The target is a DUF3127 domain-containing protein.

Target sequence: MDLLLNMSYELTGTVKVIFDEQTFASGFNKREFVVTSEADKFPQDVKFECLKDKVDLVSKLNKGDKVKVSFDINGREWNEKYYVNLVAWRIEGAAAGGAADDEPPPYDPADEILDEEPPF

Starting antibody Fv, numbered sequentially along each chain: VH: QVQLVQSGAEVKKPGASVKVSCKASGYTFPEVLINWVRQATGQGLEWMGGMLPYVGNTGYAQKFQGRVTMTTNTAISTAYMELSSLRSEDTAVYYCVREDIPSADEPDVEYNAPWGQGTLVTVSS VL: QSVLTQPPSASGTPGQRVTISCSGSSSKIGIKAVSWYQQLPGTAPKLLIYSNNKRPSGVPDRFSGSKSGTSASLAIGGLQSEDEADYYCAAGDSSNSLGRVFGGGTRLTVL

Predicted structure:
């Protein structure tokens, strides 16, 4: 059974805002941060979130850090409205890590292969 | 204000299945965490399972693993809990709990984790 | 099965301060955030405290929570007759990242 090949999403920029960690009744926690994208004319302020055990990645950030953020795009419909969240799973120093080894993350073939799932 | 309305009471025989629905109405945030908790008459609260659909995470209490399934239909703001192979000790009120996960840049967001009104499931011969 | 221990009952008179304890094994209380719920007779539970000591909007500040080591406490100051209810603590279950374990509950009587 083959999984679909997923491309990773990445954004390089400068940390603009780091929000306080939020913890909820269930024990679920998250931490949000904003990165200003690298652009010549129209830099974008892009908000990311780290969930659960990935919250610790945000603890290492400082405002003004140059970073490369690896993330998933999560979208959903709710009451006929559509929402998107950018869920970061890796944050690395772009200036320090931007040397000649610009490789995409390794793919896990199991993650890239959908089982030939029987209809239930 | 979010209101959770659950489906009505059910009477079931041992061995059957039950599917309880939980519909959210009113304003809600787009990220949710959904839990199911039951309470037998005169007893305490027992967590059955929870789901965090936008990251594809579902967890069931070990006691119910294999006979509980939790799903959502986000287009109609409804969560479902199905419990199979019912027995008399499954007689309880079943609650859904919905936790809207607000953004950190919304400082006046009223956080709460509302509970549905409960659904009595009676399992008897 | 509850692994969080609460006293089965507590009582106080109007105006007093009452505390309800919640004790667990070192692995559960010492690692996971604690929440507290109030259940009035005939109603669904209501969240009082989350993340050890935070109150949701609408919960009076006479309700407070704390956690130290393997114990957590709910304190109710300025006790009122409407506080007569069952109170449950809950904490994370280390065997399930989404899991919660509830205490057995404490029935508070206002005398």
């Amino acid at each position: 059974m083959d999984l679909l090949l997923n491309m990773s999403y990445e954004l390089t920029g400068t940390v603009k805002v780091i929000f306080d960690e939020q913890t909820f009744a269930s024990g679920f926690n998250k931490r949000e941060f904003v990165v200003t994208s690298e652009a010549d004319k129209f830099p974008q302020d892009v908000k990311f979130e780290c969930l659960k055990d990935k919250v610790d990645l945000v603890s290492k950030l400082n405002k003004g850090d140059k970073v490369k953020v690896s993330f998933d795009i999560n979208g959903r419909e709710w009451n006929e409205k559509y929402y998107v969240n950018l869920v970061a799973w890796r944050i690395e120093g772009a200036a320090a890590g931007g040397a000649a080894d610009d490789e995409p993350p390794p793919y896990d073939p199991a993650d890239e292969i959908l089982d030939e799932e029987p209809p239930f | 204000q979010v209101q959770l309305v659950q489906s009505g009471a059910e009477v079931k025989k041992p061995g059957a299945s039950v599917k309880v629905s939980c519909k959210a109405s009113g304003y809600t945030f787009p990220e949710v965490l959904i839990n199911w908790v039951r309470q037998a008459t005169g007893q305490g609260l027992e967590w059955m399972g929870g789901m965090l659909p936008y990251v594809g995470n579902t967890g069931y209490a070990q006691k119910f693993q294999g006979r509980v399934t939790m799903t959502t239909n986000t287009a109609i703001s409804t969560a479902y809990m199905e419990l199979s192979s019912l027995r008399s000790e499954d007689t309880a009120v079943y609650y859904c709990v919905r936790e809207d996960i607000p953004s950190a840049d919304e400082p006046d967001v009223e956080y709460n984790a509302p509970w549905g009104q409960g659904t009595l499931v009676t399992v008897s011969s | 099965q509850s692994v969080l221990t609460q006293p089965p009952s507590a009582s106080g008179t109007p105006g007093q301060r009452v505390t309800i304890s919640c004790s667990g094994s070192s692995s559960k209380i010492g690692i996971k955030a604690v929440s507290w719920y109030q259940q009035l007779p005939g109603t669904a539970p209501k969240l009082l405290i989350y993340s050890n000591n935070k109150r949701p909007s609408g919960v009076p500040d006479r309700f407070s929570g704390s956690k130290s080591g393997t114990s957590a406490s709910l304190a109710i100051g300025g006790l009122q007759s409407e506080d007569e209810a069952d109170y449950y603590c809950a904490a994370g279950d280390s065997s399930n990242s989404l899991g919660r374990v509830f205490g057995g509950g404490t029935r508070l009587t206002v005398l």

All structures and binding outcomes are computed from modeled complexes, not measured.

## Candidate 1

Heavy asparagine 57 to glutamate and isoleucine 101 to leucine, versus the starting design as reference: predicted advantage to the candidate. In CDR-H2, Glu57 turns a marginal contact with target Lys52 into a salt bridge. In CDR-H3, Leu101 still packs against target Phe24 and Phe28, and its backbone now hydrogen bonds to target Lys30. The new charge pair plausibly helps, although neither mutation is tested alone. Both are carried into the new reference.

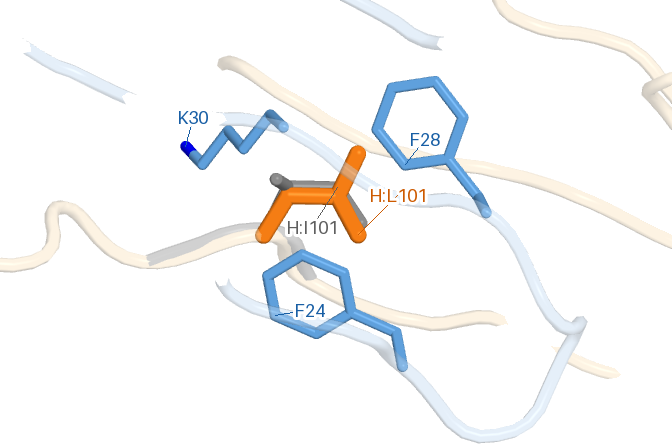
Heavy isoleucine 101 (gray) to leucine (orange), with target Phe24, Phe28 and Lys30 (blue). Only one of the repeated predictions is pictured each time, with dashes for its possible hydrogen bonds; only those that persist from model to model count as bonds in the text.

## Candidate 2

With light serine 51 to glycine and serine 97 to asparagine, predicted binding is far weaker than for the reference. No reliable pose emerges. The serines only graze target Thr23 and Lys52, respectively, so their contacts do not explain the loss.

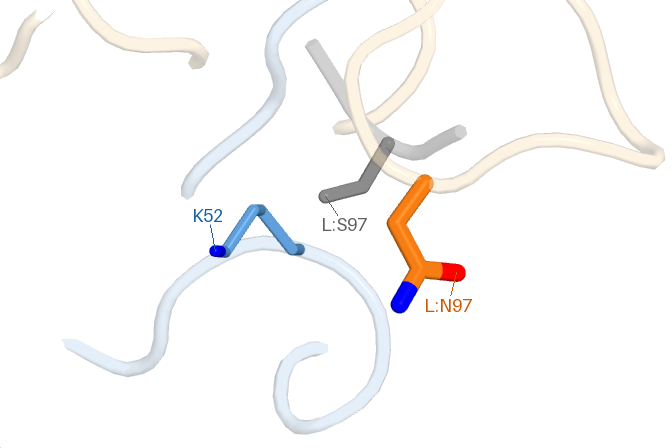
Light serine 97 to asparagine, overlaid on the reference pose, with target Lys52.

## Candidate 3

The candidate with heavy leucine 101 to asparagine, heavy proline 102 to leucine and light serine 51 to glutamine is expected to bind less strongly than the reference. Asn101 hydrogen bonds to target Lys30 but abandons target Phe24 and Phe28. Leu102 also loses Phe24, along with a backbone bond to target Gln22. Light Gln51 gains contacts with target Thr23, which apparently cannot offset the lost aromatic packing.

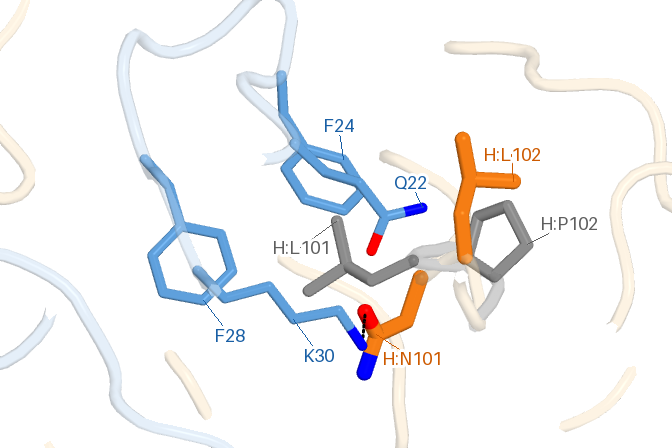
Heavy leucine 101 to asparagine and proline 102 to leucine, with target Gln22, Phe24, Phe28 and Lys30.

## Candidate 4

Calculations indicate that heavy threonine 28 to asparagine, tyrosine 54 to aspartate and alanine 104 to leucine strongly disfavor complex formation. The candidate cannot be placed with confidence. In the reference, Thr28 contacts target Trp78, Tyr54 hydrogen bonds to target Glu49, and Ala104 sits against target Phe19 and Gln22. Aspartate could repel Glu49, and leucine could crowd its site.

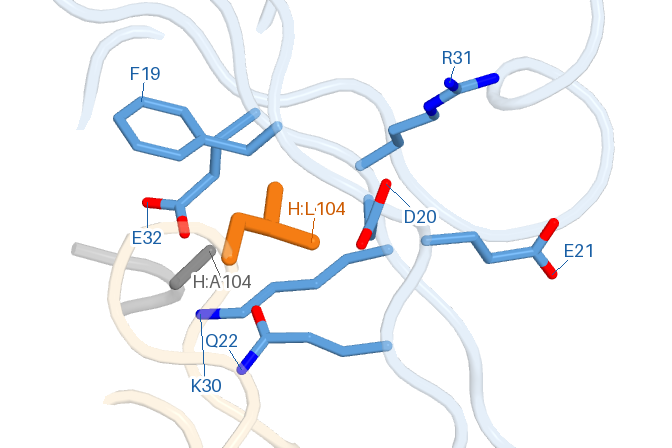
Heavy alanine 104 to leucine, overlaid on the reference pose, with target Phe19, Gln22 and Glu32.

## Candidate 5

Heavy tyrosine 54 to phenylalanine and serine 103 to glycine, versus the reference: a predicted tie. Phe54 loses the hydrogen bond to target Glu49 but packs on target Leu51 and Arg76. Gly103 loses the bond to target Lys47. Neither hydroxyl appears essential, and the reference is retained.

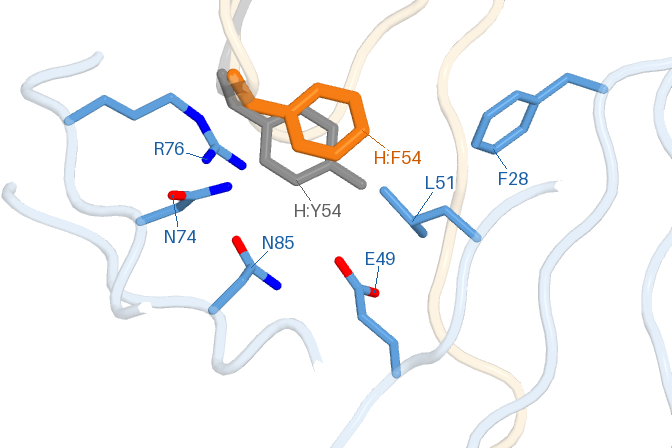
Heavy tyrosine 54 to phenylalanine, with target Glu49, Leu51, Asn74 and Arg76.

## Candidate 6

With heavy tyrosine 27 to phenylalanine, heavy phenylalanine 29 to leucine and light glycine 99 to alanine, modeled binding falls far below the reference. The pose becomes uncertain, although the original residues hardly engage the target: Phe29 brushes target Trp78, and Gly99 target Ser26. Altered loop shape is a possible cause.

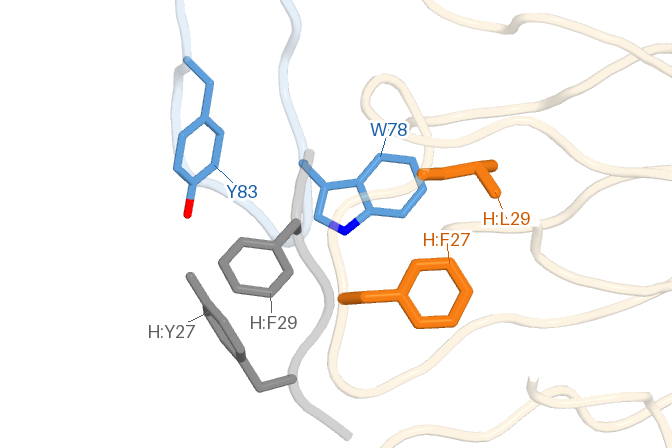
Heavy tyrosine 27 to phenylalanine and phenylalanine 29 to leucine, overlaid on the reference pose, with target Trp78 and Tyr83.

## Candidate 7

The candidate with heavy tyrosine 27 to methionine, heavy leucine 33 to tryptophan and light serine 97 to leucine is predicted to bind less strongly than the reference. Met27 gains packing on target Trp78, while light Leu97 contributes little contact. In CDR-H1, Trp33 keeps leucine's contact with target Ser26 but loses target Phe28, suggesting that the large ring fits poorly.

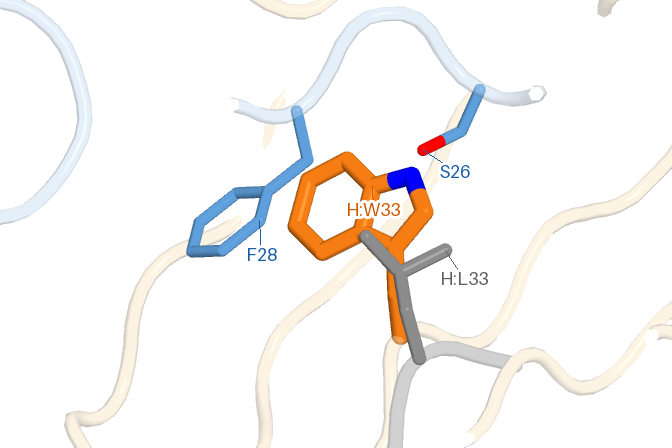
Heavy leucine 33 to tryptophan, with target Ser26 and Phe28.

## Candidate 8

Heavy leucine 101 to phenylalanine and light tyrosine 50 to phenylalanine are computed to be roughly neutral toward complex formation. Phe101 loses the backbone bond to target Lys30 but still packs on target Phe24 and Phe28, and light framework Phe50 still packs on target Ala25. Preserved hydrophobic contact may explain the tie. The reference stands.

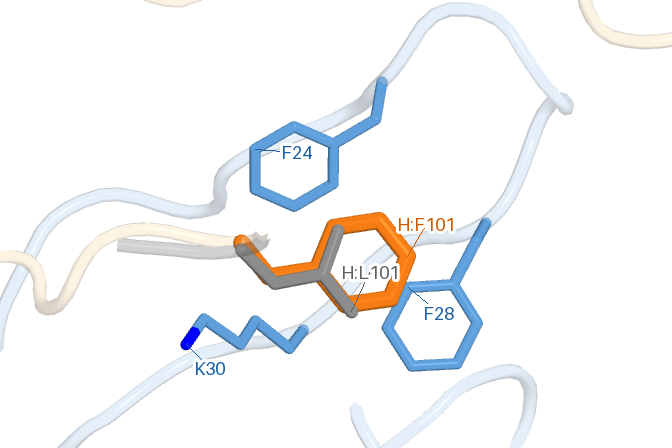
Heavy leucine 101 to phenylalanine, with target Phe24, Phe28 and Lys30.

## Candidate 9

Heavy glutamate 57 to aspartate and light glycine 99 to arginine, versus the reference: a large predicted advantage to the reference. No dependable pose is found. The shorter aspartate may fall short of target Lys52, or arginine may disturb CDR-L3 near target Ser26.

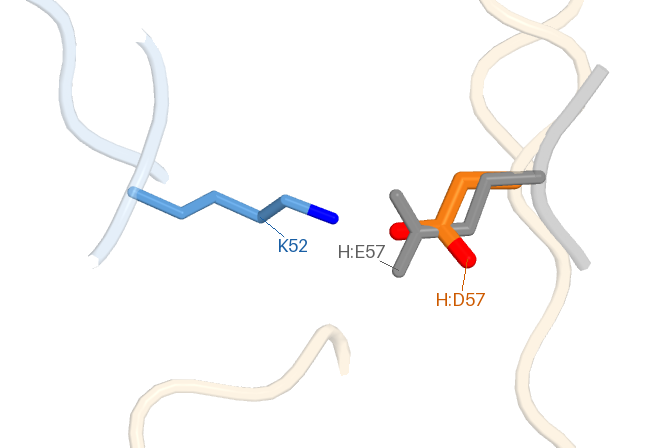
Heavy glutamate 57 to aspartate, overlaid on the reference pose, with target Lys52.

## Candidate 10

With heavy threonine 28 to valine, heavy alanine 104 to valine and light serine 35 to phenylalanine, predicted binding is weaker than for the reference. Val28 cannot hydrogen bond to target Trp78, Val104 loses a backbone bond to target Gln22, and light Phe35 loses the bond to the target Ala25 backbone. Added packing on target Glu32 and Phe24 seems insufficient compensation.

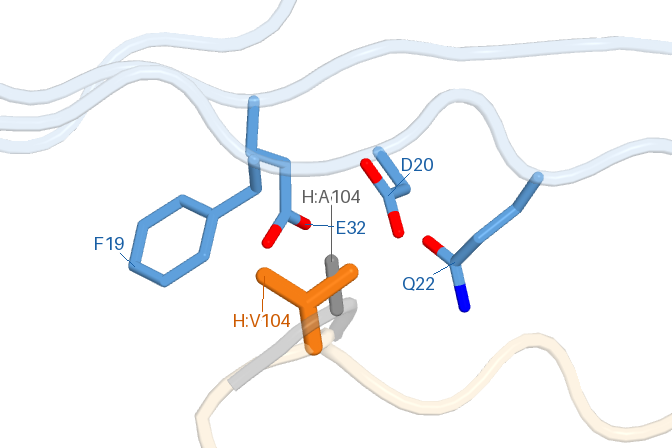
Heavy alanine 104 to valine, with target Phe19, Gln22 and Glu32.

## Candidate 11

The candidate with heavy leucine 33 to lysine and serine 103 to tyrosine is expected to bind far less strongly than the reference. Its placement is unresolved. Lysine would put a charge where leucine packs on target Phe28, and tyrosine may be too bulky where serine bonds to target Lys47.

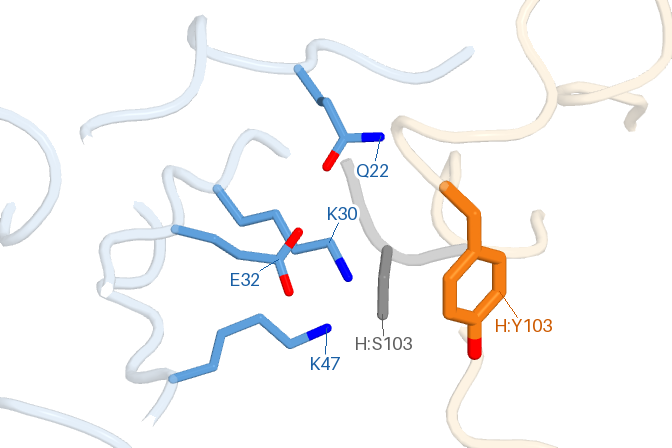
Heavy serine 103 to tyrosine, overlaid on the reference pose, with target Gln22, Lys30, Glu32 and Lys47.

## Candidate 12

Calculations indicate that heavy serine 103 to threonine, light glycine 99 to leucine and light arginine 100 to lysine strongly disfavor complex formation. No credible pose results. Arg100's hydrogen bonds to the target Ala25 and Ser26 backbone are at risk, as is Ser103's bond to target Lys47. However, the substitutions there are conservative, and replacing Gly99 is a recurring suspect.

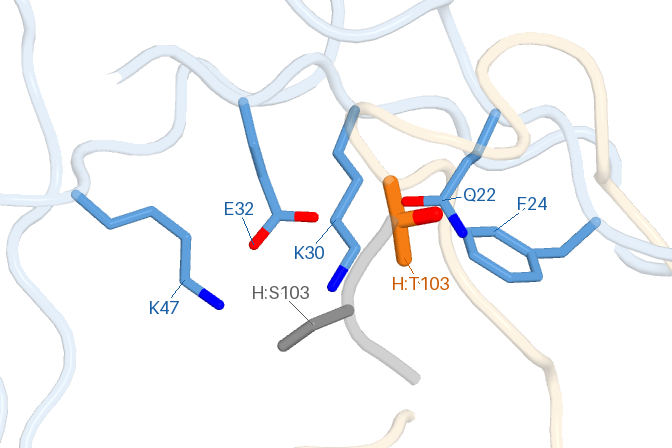
Heavy serine 103 to threonine, overlaid on the reference pose, with target Gln22, Glu32 and Lys47.

## Candidate 13

Heavy alanine 104 to threonine, heavy aspartate 105 to phenylalanine and light glycine 99 to glutamine, versus the reference: predicted advantage to the reference. Thr104 gains a hydrogen bond to target Glu32 but loses one to target Gln22, and light Gln99 makes no stable contact. Phe105 packs on target Phe19, Val34 and Lys47 but forfeits the Lys47 salt bridge, a plausible cost.

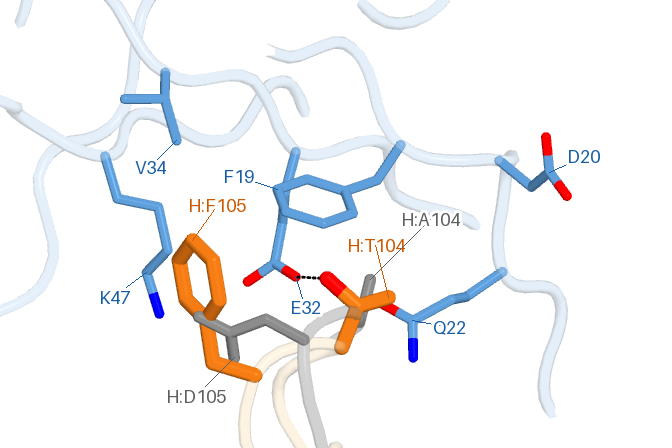
Heavy alanine 104 to threonine and aspartate 105 to phenylalanine, with target Phe19, Gln22, Glu32, Val34 and Lys47.

## Candidate 14

With heavy phenylalanine 29 to tyrosine, heavy glutamate 31 to lysine and light arginine 100 to valine, predicted binding is stronger than for the reference. In CDR-H1, Glu31 pairs with target Lys30 but lies near target Glu49. Lys31 instead bridges to target Glu32 and Glu49, probably a better charge match despite its proximity to Lys30. Tyr29 remains peripheral. Light Val100 keeps packing on target Ser26, and arginine's hydrogen bonds appear dispensable. All three mutations enter the reference.

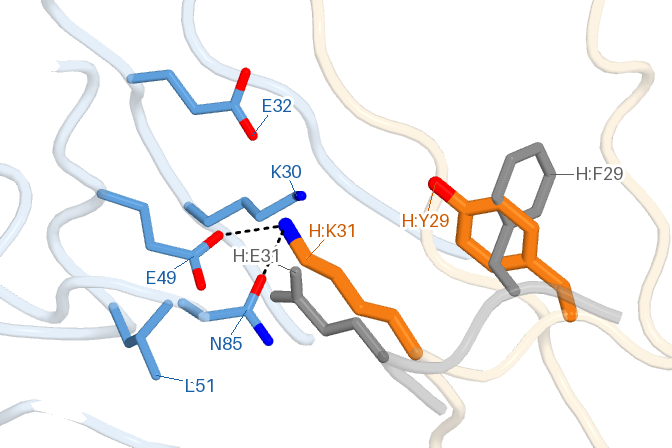
Heavy glutamate 31 to lysine and phenylalanine 29 to tyrosine, with target Lys30, Glu32, Glu49 and Asn85.

## Candidate 15

The candidate with heavy alanine 104 to proline and light glycine 92 to alanine is predicted to bind more strongly than the reference. Pro104 gives up a backbone bond to target Glu32 but packs on target Phe19, Gln22 and Glu32. Valine makes similar contacts in candidate 10, so any benefit may come from proline stiffening CDR-H3. Light Ala92 turns a glancing contact with target Gly27 into packing. Both mutations are carried forward.

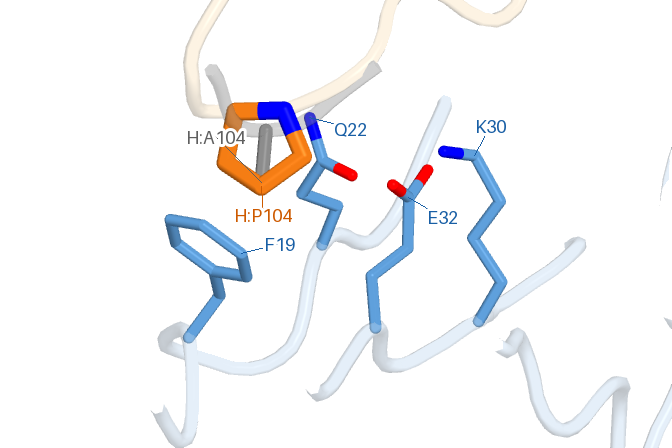
Heavy alanine 104 to proline, with target Phe19, Gln22, Lys30 and Glu32.

## Candidate 16

Heavy proline 104 to asparagine and light serine 35 to tryptophan are computed to strongly disfavor complex formation. Asn104 exchanges packing on target Glu32 for a backbone bond. In CDR-L1, Trp35 extends serine's contact with target Ala25 across target Phe24 to Gly27. Heavy Lys31 meanwhile loses its Glu32 salt bridge, suggesting that the added bulk or flexibility shifts the interface.

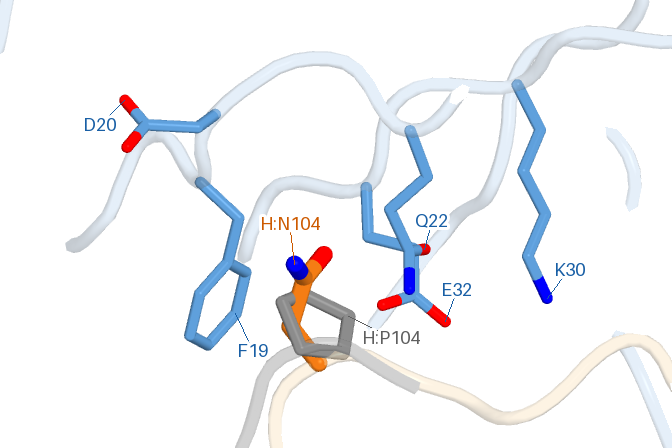
Heavy proline 104 to asparagine, with target Phe19, Gln22 and Glu32.

## Candidate 17

Heavy proline 53 to leucine and light serine 35 to tyrosine, versus the reference: a large predicted advantage to the reference. Leu53 trades a backbone bond to target Arg76 for packing on target Trp78. Light Tyr35 adds contacts with target Thr23 and Phe24. Heavy Lys31 loses its salt bridges to both target Glu32 and Glu49, which probably outweighs these gains.

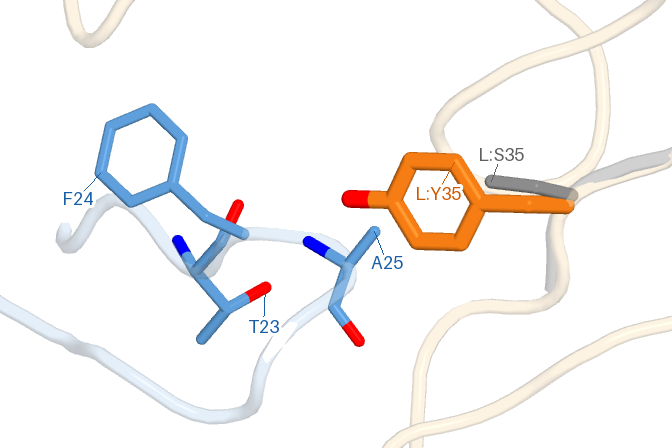
Light serine 35 to tyrosine, with the reference overlaid on the candidate's pose and target Thr23, Phe24 and Ala25 shown.

## Final design and target preferences

Candidate 15 is the best overall. It is predicted to bind far better than the starting design, with moderate confidence in the modeled interface.

Final sequence: VH: QVQLVQSGAEVKKPGASVKVSCKASGYTYPKVLINWVRQATGQGLEWMGGMLPYVGETGYAQKFQGRVTMTTNTAISTAYMELSSLRSEDTAVYYCVREDLPSPDEPDVEYNAPWGQGTLVTVSS VL: QSVLTQPPSASGTPGQRVTISCSGSSSKIGIKAVSWYQQLPGTAPKLLIYSNNKRPSGVPDRFSGSKSGTSASLAIGGLQSEDEADYYCAAADSSNSLGVVFGGGTRLTVL

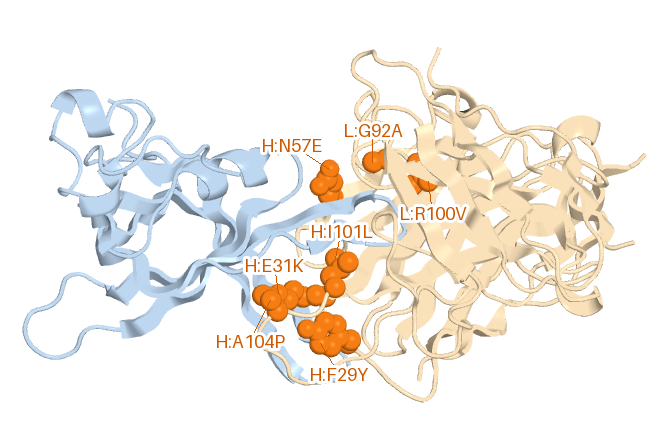
The final complex, with the target pale blue, the binder pale orange and side chains that differ from the start as orange spheres.

Because every candidate combines mutations, preferences at single positions are inferences. The predictions favor hydrophobic cover for target Phe24 and Phe28, supplied by leucine or phenylalanine at heavy 101, heavy Pro102 and heavy Leu33. They also favor matched charges: heavy Lys31 for target Glu32 and Glu49, heavy Glu57 for target Lys52, and heavy Asp105 for target Lys47. Compact residues suit the surrounding sites, with heavy Pro104 against target Phe19, light Ala92 against target Gly27, and heavy Thr28 against target Trp78. Heavy 54 appears to suit an aromatic ring, while heavy Glu99 and Tyr111, never varied, hydrogen bond to the target backbone around Ala25.

The predictions disfavor candidates that replace light Gly99, put an aromatic residue at light 35, enlarge heavy Ser103, or place polar side chains at heavy 33 or 101. They also argue against extra packing gained at the expense of salt bridges.